Designing a nanobody against Weissella LexA

This site on the LexA repressor from Weissella poses a problem of mixed chemistry. Aromatic rings and prolines, which favor nonpolar partners, lie among charged side chains and exposed backbone groups, which need hydrogen bonds to replace any water they lose. A binder has to satisfy both on a surface built from loops, strands and short helices. All structures and binding outcomes described here were computed, and none was measured.

Target sequence: MAKKEEKQLNVLRFIYETSHRNGFPPTIREIGDGLGMTSPSTVHGYLTRLQDKGYLFRDPDKPRALEITASGLNAMGIQQNPTIPYLDGPWSKFNPETAHRSPLPDNLIRYAGKLFLMRMTGDNMQKIGIFDGDDLYISQQNDAENGEIVAYIGQDQKVKIARFFRERAQYRFQPENNQYHPEIMFELTIIGRVVSLFRNSIY

Starting nanobody: DVQLVESGGGVVQPGGSLRLSCVASGYTISNFALGWYRQAPGKEREKVAHIWFGVLITYADSAKGRFTISRDESKNTVYLQMNSLRPEDTAAYYCRAFDLAYYEPYWGQGTLVTVSS

In silico complex, binder last:
């Protein structure tokens, strides 16, 4: 291994170790400080070469948007498992590459690359056992069959969960809770189908 | 094995247009985030446009209003329509496919775009 490649791998390893220790990746300055590189352009050079090799990617406009790829983990001898991006805000601003990620369960491997997660809010689906705080596994799709449970964009522009029905002149998004009324839409606003859930805590 | 082949680059005058294509083999593009990047001589590679899930599109500020990313699943191809080209758009343009589950980028070899009088 050339000396330059050894230094590149040391930069990658520093990013990995710092990310695990702190829960977020280091900045350019932190990388320089940690590895004794006094010039920011030297750090940028290594990051560019690591990105060119496919070992990491970054958003240059954000100081903590460094992510190690599966190839980067493999280059360090670290076993990786597939992951799912977490939808944490409006659908229109969702960036699946920089989002927080969770492990993909083995039994959902057939959905790899099509899933995103979101946290259930509220109790409008409690009759079928979907509770506030559940993590919902959602397979991205823009349509659904009658009776499927979907994530959709409501009239308030928020992501919502309901049972879907296509009717003659309208779409009905039916809550599974008698305290709530269905939402009637005249445009198809489905962003995905709920395929599973994970309950982080039992109370 | 995932392979990406870009085409459509060339020499064009300021104000002109080009359409870049990226044909993929060894995968179905519906399973990846897709994007275009560029690298001018002596500069770092930068994002131009991304498309995720086939519907979530973002552009770099320098590309907004002039460039359009799109895809054709039947041809396993992603496109970048570049209009109103400027000399500062001169760069090598790279197609990227990103496996969101395995967090793995795949890069094309690039196509050169030169905007000059």
């Amino acid at each position: 291994m050339a000396k330059k490649e050894e230094k590149q791998l040391n930069v990658l390893r520093f990013i990995y170790e710092t990310s695990h220790r702190n829960g977020f990746p280091p900045t350019i300055r932190e990388i320089g400080d940690g590895l004794g590189m006094t010039s920011p352009s030297t750090v940028h050079g290594y990051l560019t070469r690591l990105q060119d090799k496919g070992y990491l990617f970054r958003d240059p406009d954000k100081p903590r948007a460094l992510e190690i790829t599966a190839s980067g983990l493999n280059a360090m001898g670290i076993q990786q498992n597939p992951t799912i991006p977490y939808l944490d805000g409006p659908w229109s601003k969702f960036n699946p590459e920089t989002a927080h990620r969770s492990p993909l369960p083995d039994n959902l491997i057939r959905y790899a690359g099509k899933l995103f997660l979101m946290r259930m809010t509220g109790d409008n689906m409690q009759k079928i056992g979907i509770f506030d705080g559940d993590d919902l596994y959602i397979s991205q799709q823009n349509d659904a069959e009658n009776g499927e449970i979907v994530a959709y964009i409501g009239q308030d522009q928020k992501v919502k969960i309901a049972r879907f029905f296509r009717e003659r002149a309208q779409y009905r998004f039916q809550p599974e809770n008698n305290q709530y009324h269905p939402e009637i839409m005249f445009e198809l606003t489905i962003i995905g189908r709920v395929v599973s859930l994970f309950r982080n805590s039992i109370y | 094995d995932v392979q990406l082949v870009e085409s459509g680059g060339g020499v064009v005058q300021p104000g002109g247009s080009l359409r870049l294509s990226c044909v993929a083999s060894g995968y179905t593009i519906s399973n990846f985030a897709l994007g275009w990047y560029r690298q001018a001589p002596g500069k770092e590679r930068e994002k131009v446009a991304h498309i995720w899930f086939g519907v979530l599109i973002t552009y770099a500020d320098s590309a907004k209003g002039r460039f359009t990313i799109s895809r054709d699943e039947s041809k396993n191809t992603v496109y970048l329509q570049m209009n109103s080209l400027r000399p500062e758009d001169t760069a090598a343009y790279y197609c990227r496919a990103f496996d969101l589950a395995y967090y793995e980028p795949y890069w094309g070899q690039g196509t050169l775009v030169t905007v000059s009088s």

Residues are numbered sequentially along each chain, without antibody-specific numbering. In the starting model, the nanobody's CDR2 lay against target Trp91, Phe94 and Pro96. CDR3 ran past target Ala70, Thr83 and Arg101, and binder Arg96 formed a salt bridge with target Glu97. Each variant was made from the best design so far and compared with it.

1. T28N/G54P increased predicted affinity. In CDR2, Gly54 had made no stable contact, whereas proline packed against target Gln140, Gln141 and Asn142, and the neighboring Val55 gained target Asn142 and Ile191. Proline adds nonpolar surface and restricts the backbone, which may have settled the loop. Position 28 in CDR1 stayed off the target, making the proline the likelier contributor. Both changes were kept.

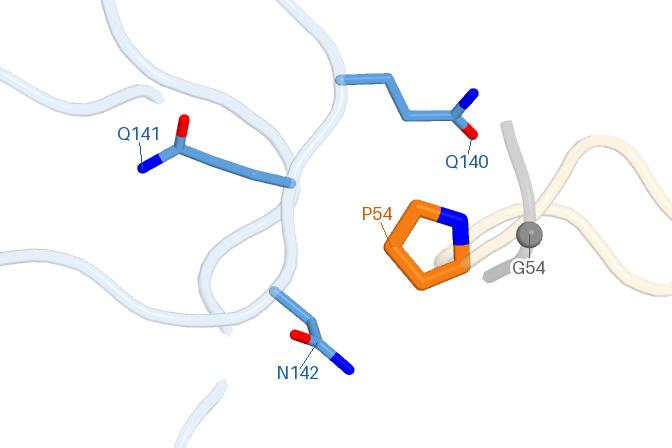
G54P beside target Gln140, Gln141 and Asn142, with the old side chain gray, the new one orange and target residues blue. Only one of the repeated predictions is pictured each time, with dashes for its possible hydrogen bonds; the text goes by what most predictions agree on, which may be fewer bonds.

2. With F53R/A101Y/Y103T, predicted affinity fell steeply, and the complex could not be modelled with confidence. Previously, binder Phe53 and Ala101 had bonded through their backbones to target Gln140 and Thr83, while binder Tyr103 lay on target Arg101. New charge in CDR2 or altered bulk in CDR3 could have disturbed these contacts, but no one change could be blamed.

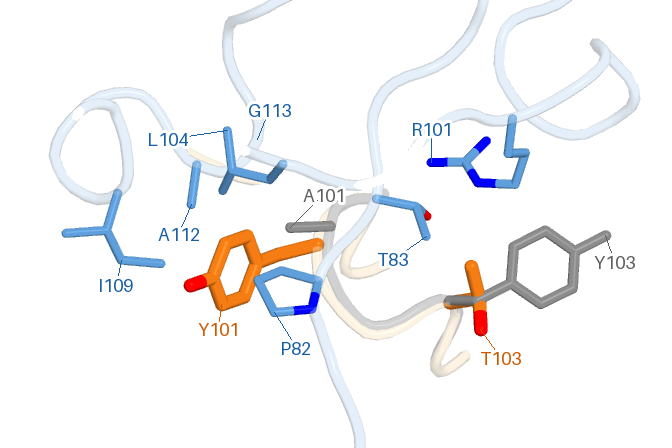
A101Y and Y103T laid onto the earlier pose, near target Thr83, Arg101 and Ala112.

3. V55G/E104P was expected to hurt badly. Binder Val55 had packed against target Trp91, Gln140, Asn142 and Ile191, and glycine kept none of this. In CDR3, proline lost the hydrogen bond from Glu104 to the backbone of target Ala70. The nanobody shifted and its salt bridge from Arg96 broke, plausibly because both loops had lost a foothold.

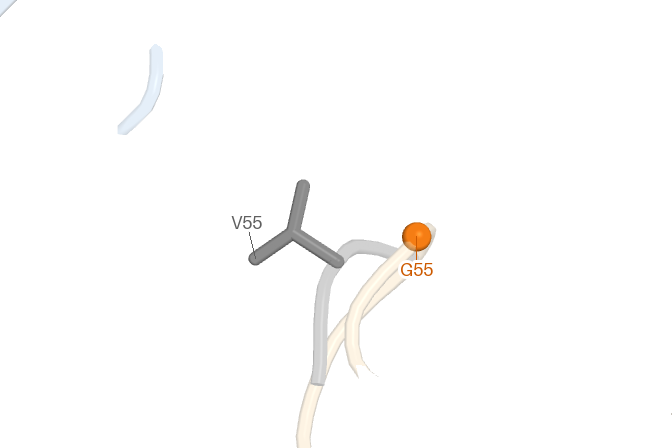
V55G, with no target residue near enough to be drawn.

4. Predicted affinity decreased with F98Y/L100T/Y102I, all in CDR3. Tyr98 and Thr100 added hydrogen bonds to the target backbone at Glu97 and Gly113, but Thr100 lost leucine's packing on Glu97, and Ile102 lost tyrosine's contact with target Pro82. The pose also moved. The new polar bonds apparently did not repay the lost packing.

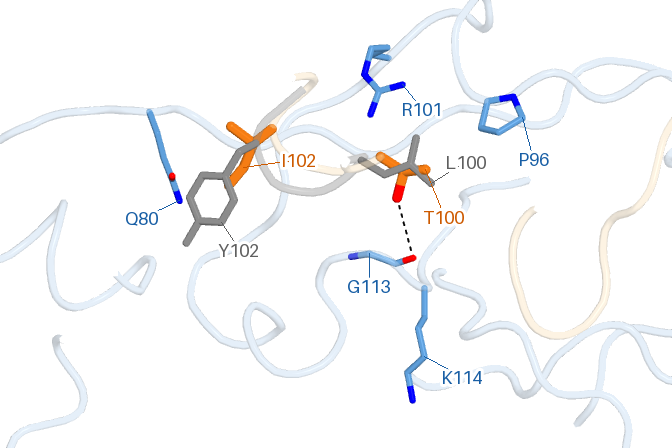
L100T and Y102I among target Gln80, Pro96, Arg101 and Gly113.

5. W52F/L100S/Y103F was also expected to hurt. Trp52 in CDR2 had packed against target Pro85, Phe94, Pro96, Leu115, Phe116 and Gln140 and hydrogen-bonded to the Gly113 backbone. Phenylalanine, smaller and lacking the indole NH, held only Pro96. Binder Ser100 traded packing for another bond to target Arg101, while Phe103 lost tyrosine's bond to the target Glu97 backbone. Reduced nonpolar burial seemed the likeliest cost.

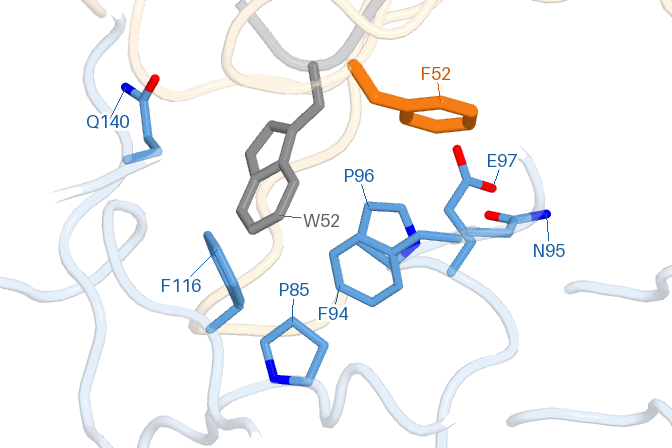
W52F near target Pro85, Phe94, Pro96 and Phe116.

6. The pair W52Q/E104L lowered predicted affinity. Binder Gln52 hydrogen-bonded to target Asn95 and touched Pro96, but left most of the tryptophan's nonpolar partners behind. Binder Leu104, whose side chain cannot hydrogen-bond, lost target Ala70 and found no lasting replacement. Either loss could have contributed.

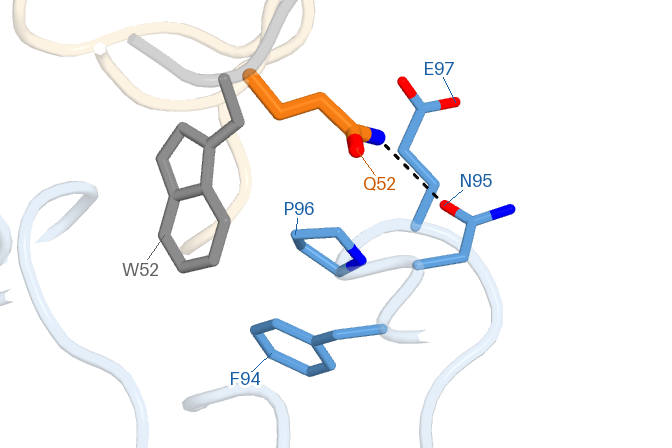
W52Q beside target Phe94, Asn95, Pro96 and Glu97.

7. S30D/A33Y/I57K was expected to help. Ala33 in CDR1 had only grazed target Glu97, while tyrosine reached far enough to pack on both Pro96 and Glu97. Aromatic faces pair well with proline rings, so this was the most plausible source of the gain. Binder Asp30, like the serine, merely brushed target Lys114, and Lys57 stayed clear of the target. All three changes were carried forward.

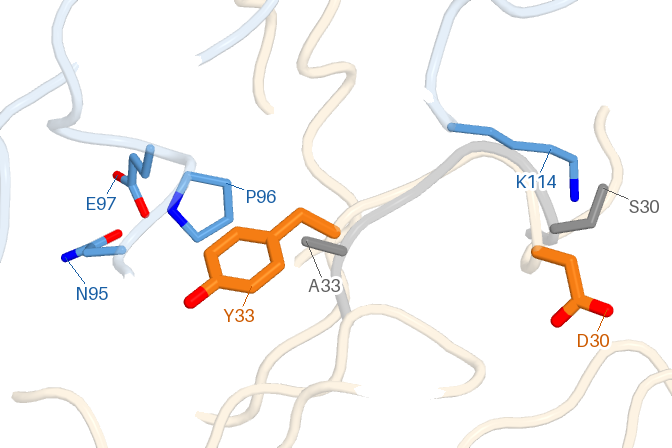
A33Y and S30D near target Asn95, Pro96, Glu97 and Lys114.

8. A large decrease in predicted affinity followed W52M/R96H/A101L, and no reliable pose emerged. Methionine replaced the broad indole at binder position 52, and histidine, shorter and mostly neutral, replaced the arginine paired with target Glu97. Leucine added bulk where binder Ala101 had fitted against target Thr83 and Ala112. Any of these could have been responsible.

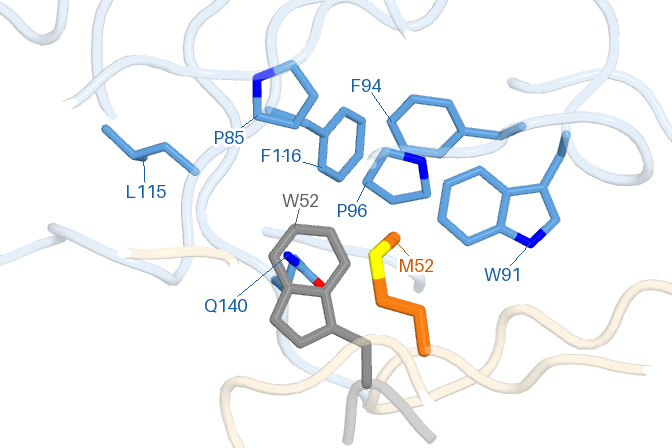
W52M among target Pro85, Phe94, Pro96 and Phe116.

9. L100M/Y103E was expected to hurt. Binder Met100 extended leucine's packing on target Pro96 to Pro85 and Gly113. Binder Glu103 gave up tyrosine's contacts with target Glu97 but gained a salt bridge to Arg101 and a hydrogen bond to Thr83. These contacts did not explain the decrease, although a carboxylate might sit poorly near target Glu67 and Glu97.

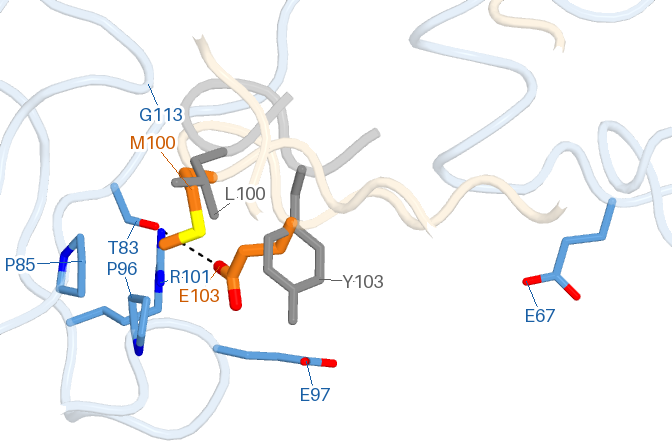
L100M and Y103E with target Glu67, Thr83, Pro85, Glu97 and Arg101.

10. Predicted affinity went down with P54T/A101D/Y102L. Binder Thr54 only skimmed target Gln140, giving up the proline's packing. Binder Asp101 turned to target Gln79 and lost the backbone pairing with Thr83, and Leu102 no longer reached target Pro82. The pose shifted and the backbone bond from binder Leu100 to target Arg101 vanished, suggesting that CDR3 had slipped out of register.

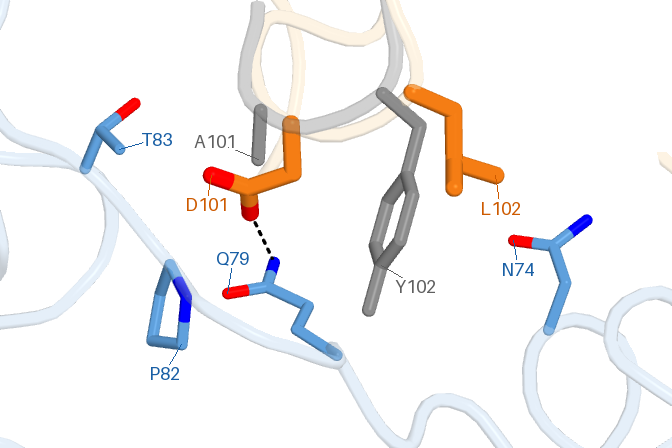
A101D and Y102L near target Gln79, Pro82 and Thr83.

11. Y33F/L100Y/A101D was expected to hurt severely. Binder Phe33 preserved the tyrosine's packing, and Tyr100 spread onto target Ile84, Pro85 and Gly113 while leaving Pro96. Binder Asp101 again failed to pair with target Thr83, and the nanobody moved. A carboxylate is probably ill suited to the snug spot beside target Ala112, though the larger ring at binder position 100 may also have displaced the loop.

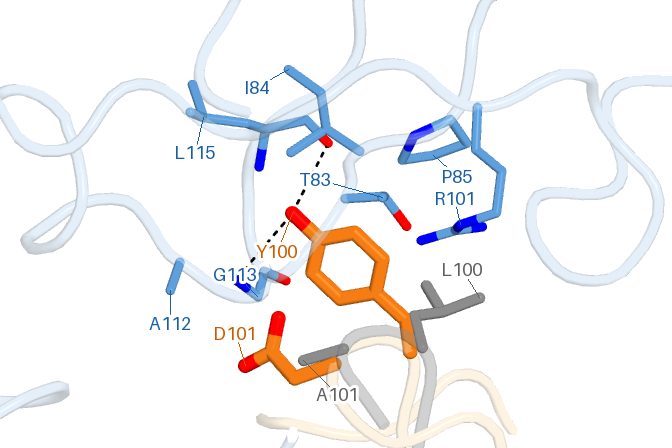
L100Y and A101D beside target Thr83, Pro85, Ala112 and Gly113.

12. With L100V/Y103R/E104Q, predicted affinity increased. Binder Val100 packed on target Pro85 as well as Pro96 and kept the backbone bond to target Arg101. Binder Arg103 exchanged tyrosine's contacts with target Glu97 for a salt bridge to Glu67, despite lying against the like-charged Arg101. Whereas binder Glu104 had made only glancing contact, glutamine packed on target Thr69 and hydrogen-bonded to the Ala70 backbone and Ser71. Its amide can donate to carbonyls, which may suit this helix. The three changes were kept together.

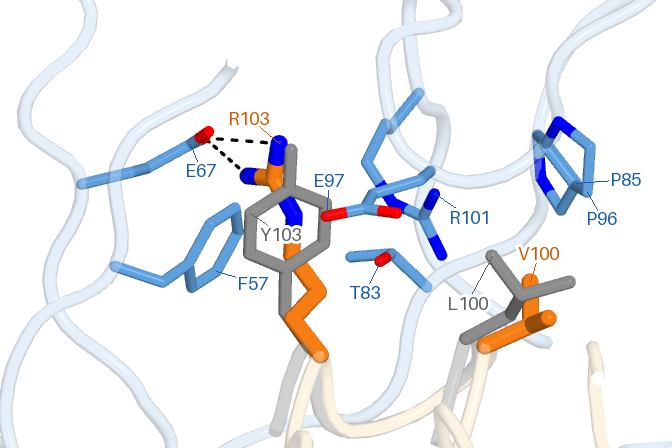
Y103R and L100V among target Glu67, Pro85, Pro96 and Arg101.

13. W52D/T58S/A101V sharply decreased predicted affinity. Binder Asp52 retained only target Pro96 from the tryptophan's partners and brought negative charge close to Glu97, probably adding repulsion to lost packing. Binder Ser58 gave up a faint contact with target Ser92. Binder Val101 kept the pairing with target Thr83 and added packing on Pro82 and Ala112, so the aspartate was the stronger suspect.

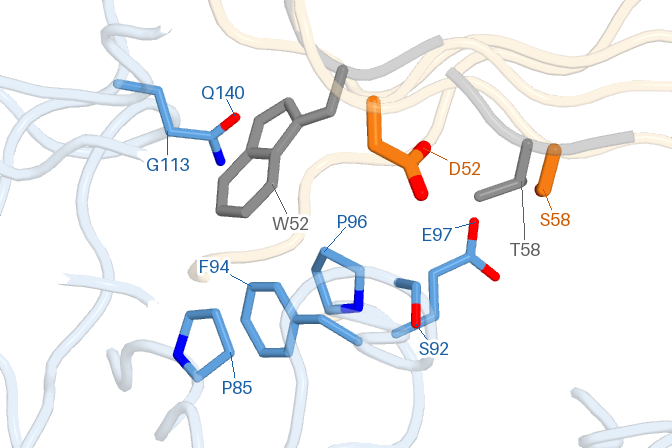
W52D and T58S near target Ser92, Phe94, Pro96 and Glu97.

14. N31V/R103S left predicted affinity essentially unchanged. In CDR1, valine packed on target Gly113 and Lys114, which asparagine had only brushed. Binder Ser103 lost the salt bridge to target Glu67 but replaced a like-charge contact with a hydrogen bond to Arg101. Gains and losses may have cancelled, and the salt bridge appeared dispensable in this combination. Neither change was kept.

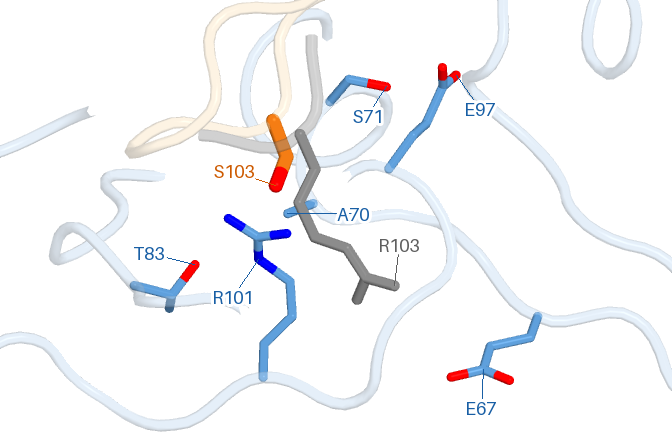
R103S with target Glu67, Glu97 and Arg101.

15. F53Y/A101Y/R103W was expected to hurt greatly. Binder Tyr53, like the phenylalanine, made little contact. Tyr101 kept the pairing with target Thr83 and reached the backbone of target Lys114 and Leu115, while Trp103 lay on target Arg101 without the Glu67 salt bridge. Elsewhere, binder Pro54 lost target Gln141 and Asn142, and Gln104 lost its bond to the target Ser71 backbone. Fitting the large rings may have loosened both ends of the interface.

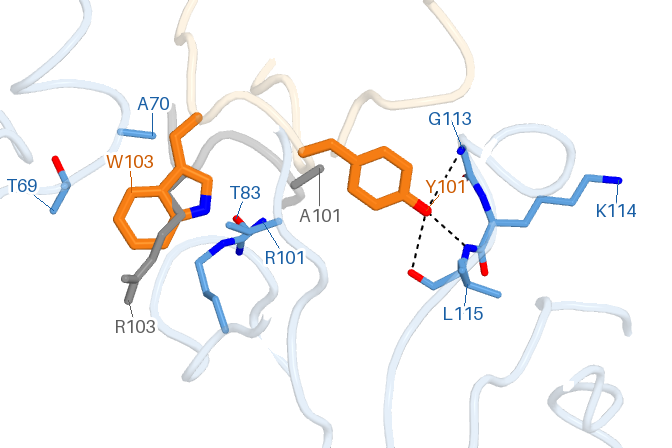
A101Y and R103W near target Thr83, Arg101, Lys114 and Leu115.

16. Predicted affinity decreased with A101H/R103Y. Binder His101 kept the Thr83 pairing and added packing and hydrogen bonds around target Gly113 and Leu115. Restoring binder Tyr103 exchanged the salt bridge for its earlier contacts with target Glu97, which binder Tyr33 no longer touched. The contacts offered no clear explanation, though burying a polar ring may have cost more than it returned.

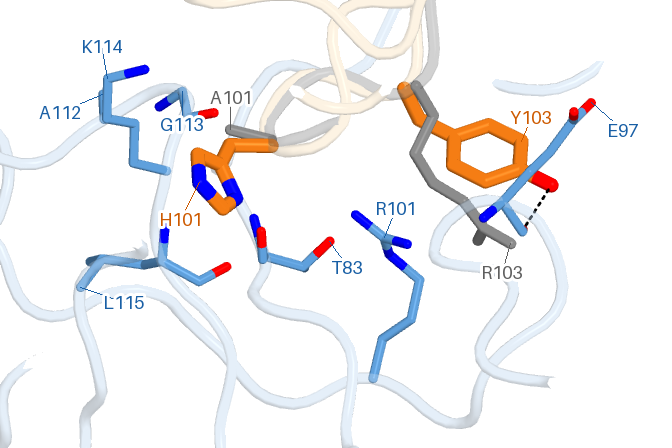
A101H and R103Y among target Thr83, Glu97, Arg101 and Leu115.

17. D30F/W52I/L56Y caused a large drop in predicted affinity. Binder Phe30 packed on target Lys114, and Tyr56 traded leucine's contact with target Phe94 for Ser92. Binder Ile52 touched only target Trp91, abandoning all the tryptophan's partners, and Val55 lost target Trp91 and Ile191. The CDR2 packing had largely come apart, most likely for want of the indole.

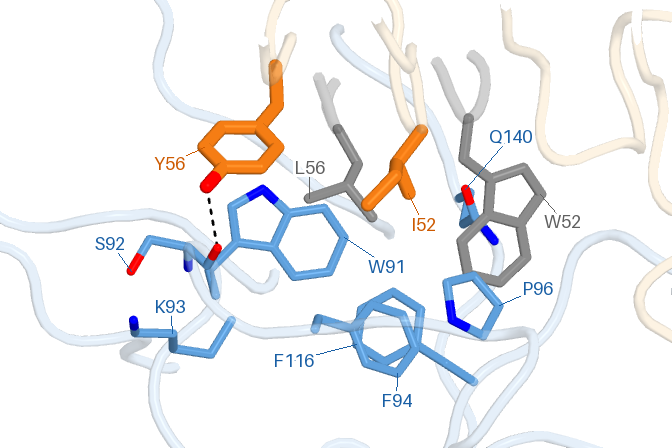
W52I and L56Y beside target Trp91, Ser92, Phe94 and Pro96.

The best design overall was variant 12, which combined T28N/S30D/A33Y/G54P/I57K/L100V/Y103R/E104Q. Its predicted affinity was far higher than that of the starting nanobody, and its interface was modelled with confidence.

Final nanobody: DVQLVESGGGVVQPGGSLRLSCVASGYNIDNFYLGWYRQAPGKEREKVAHIWFPVLKTYADSAKGRFTISRDESKNTVYLQMNSLRPEDTAAYYCRAFDVAYRQPYWGQGTLVTVSS

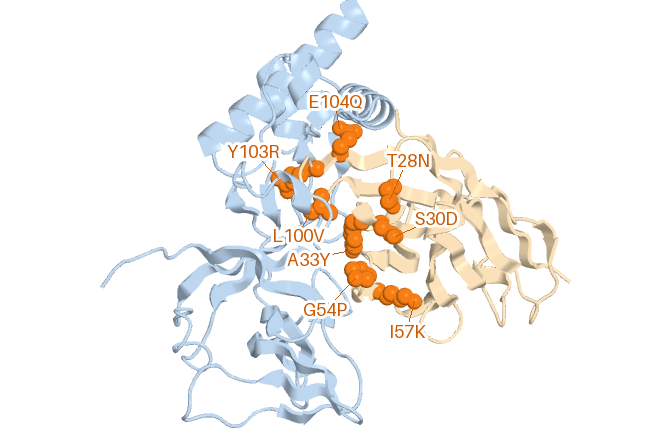
The final complex, with the target pale blue, the binder pale orange and side chains that differ from the start as orange spheres.

Because changes always came in groups, preferences at single positions remained inferences. Most consistently, the predictions favored tryptophan at binder position 52, covering target Pro85, Phe94 and Pro96 and bonding to the Gly113 backbone. Around it they favored nonpolar packing from binder Pro54, Val55 and Leu56 on target Trp91, Ile191 and Gln140 to Asn142. Over target Pro96 and Glu97 they favored a ring at binder position 33, with Arg96 and Phe98 also meeting the glutamate.

Further along CDR3, the predictions favored a compact hydrophobic residue at 100 and alanine at 101, holding backbone bonds to target Arg101 and Thr83. Tyrosine suited binder position 102 against target Pro82, and glutamine suited 104 against target Ala70 and Ser71. Position 103 accepted arginine or, alongside N31V, serine. The predictions disfavored smaller or acidic replacements for Trp52, stripping the CDR2 side chains, and bulk or charge at binder position 101, even when these brought new contacts.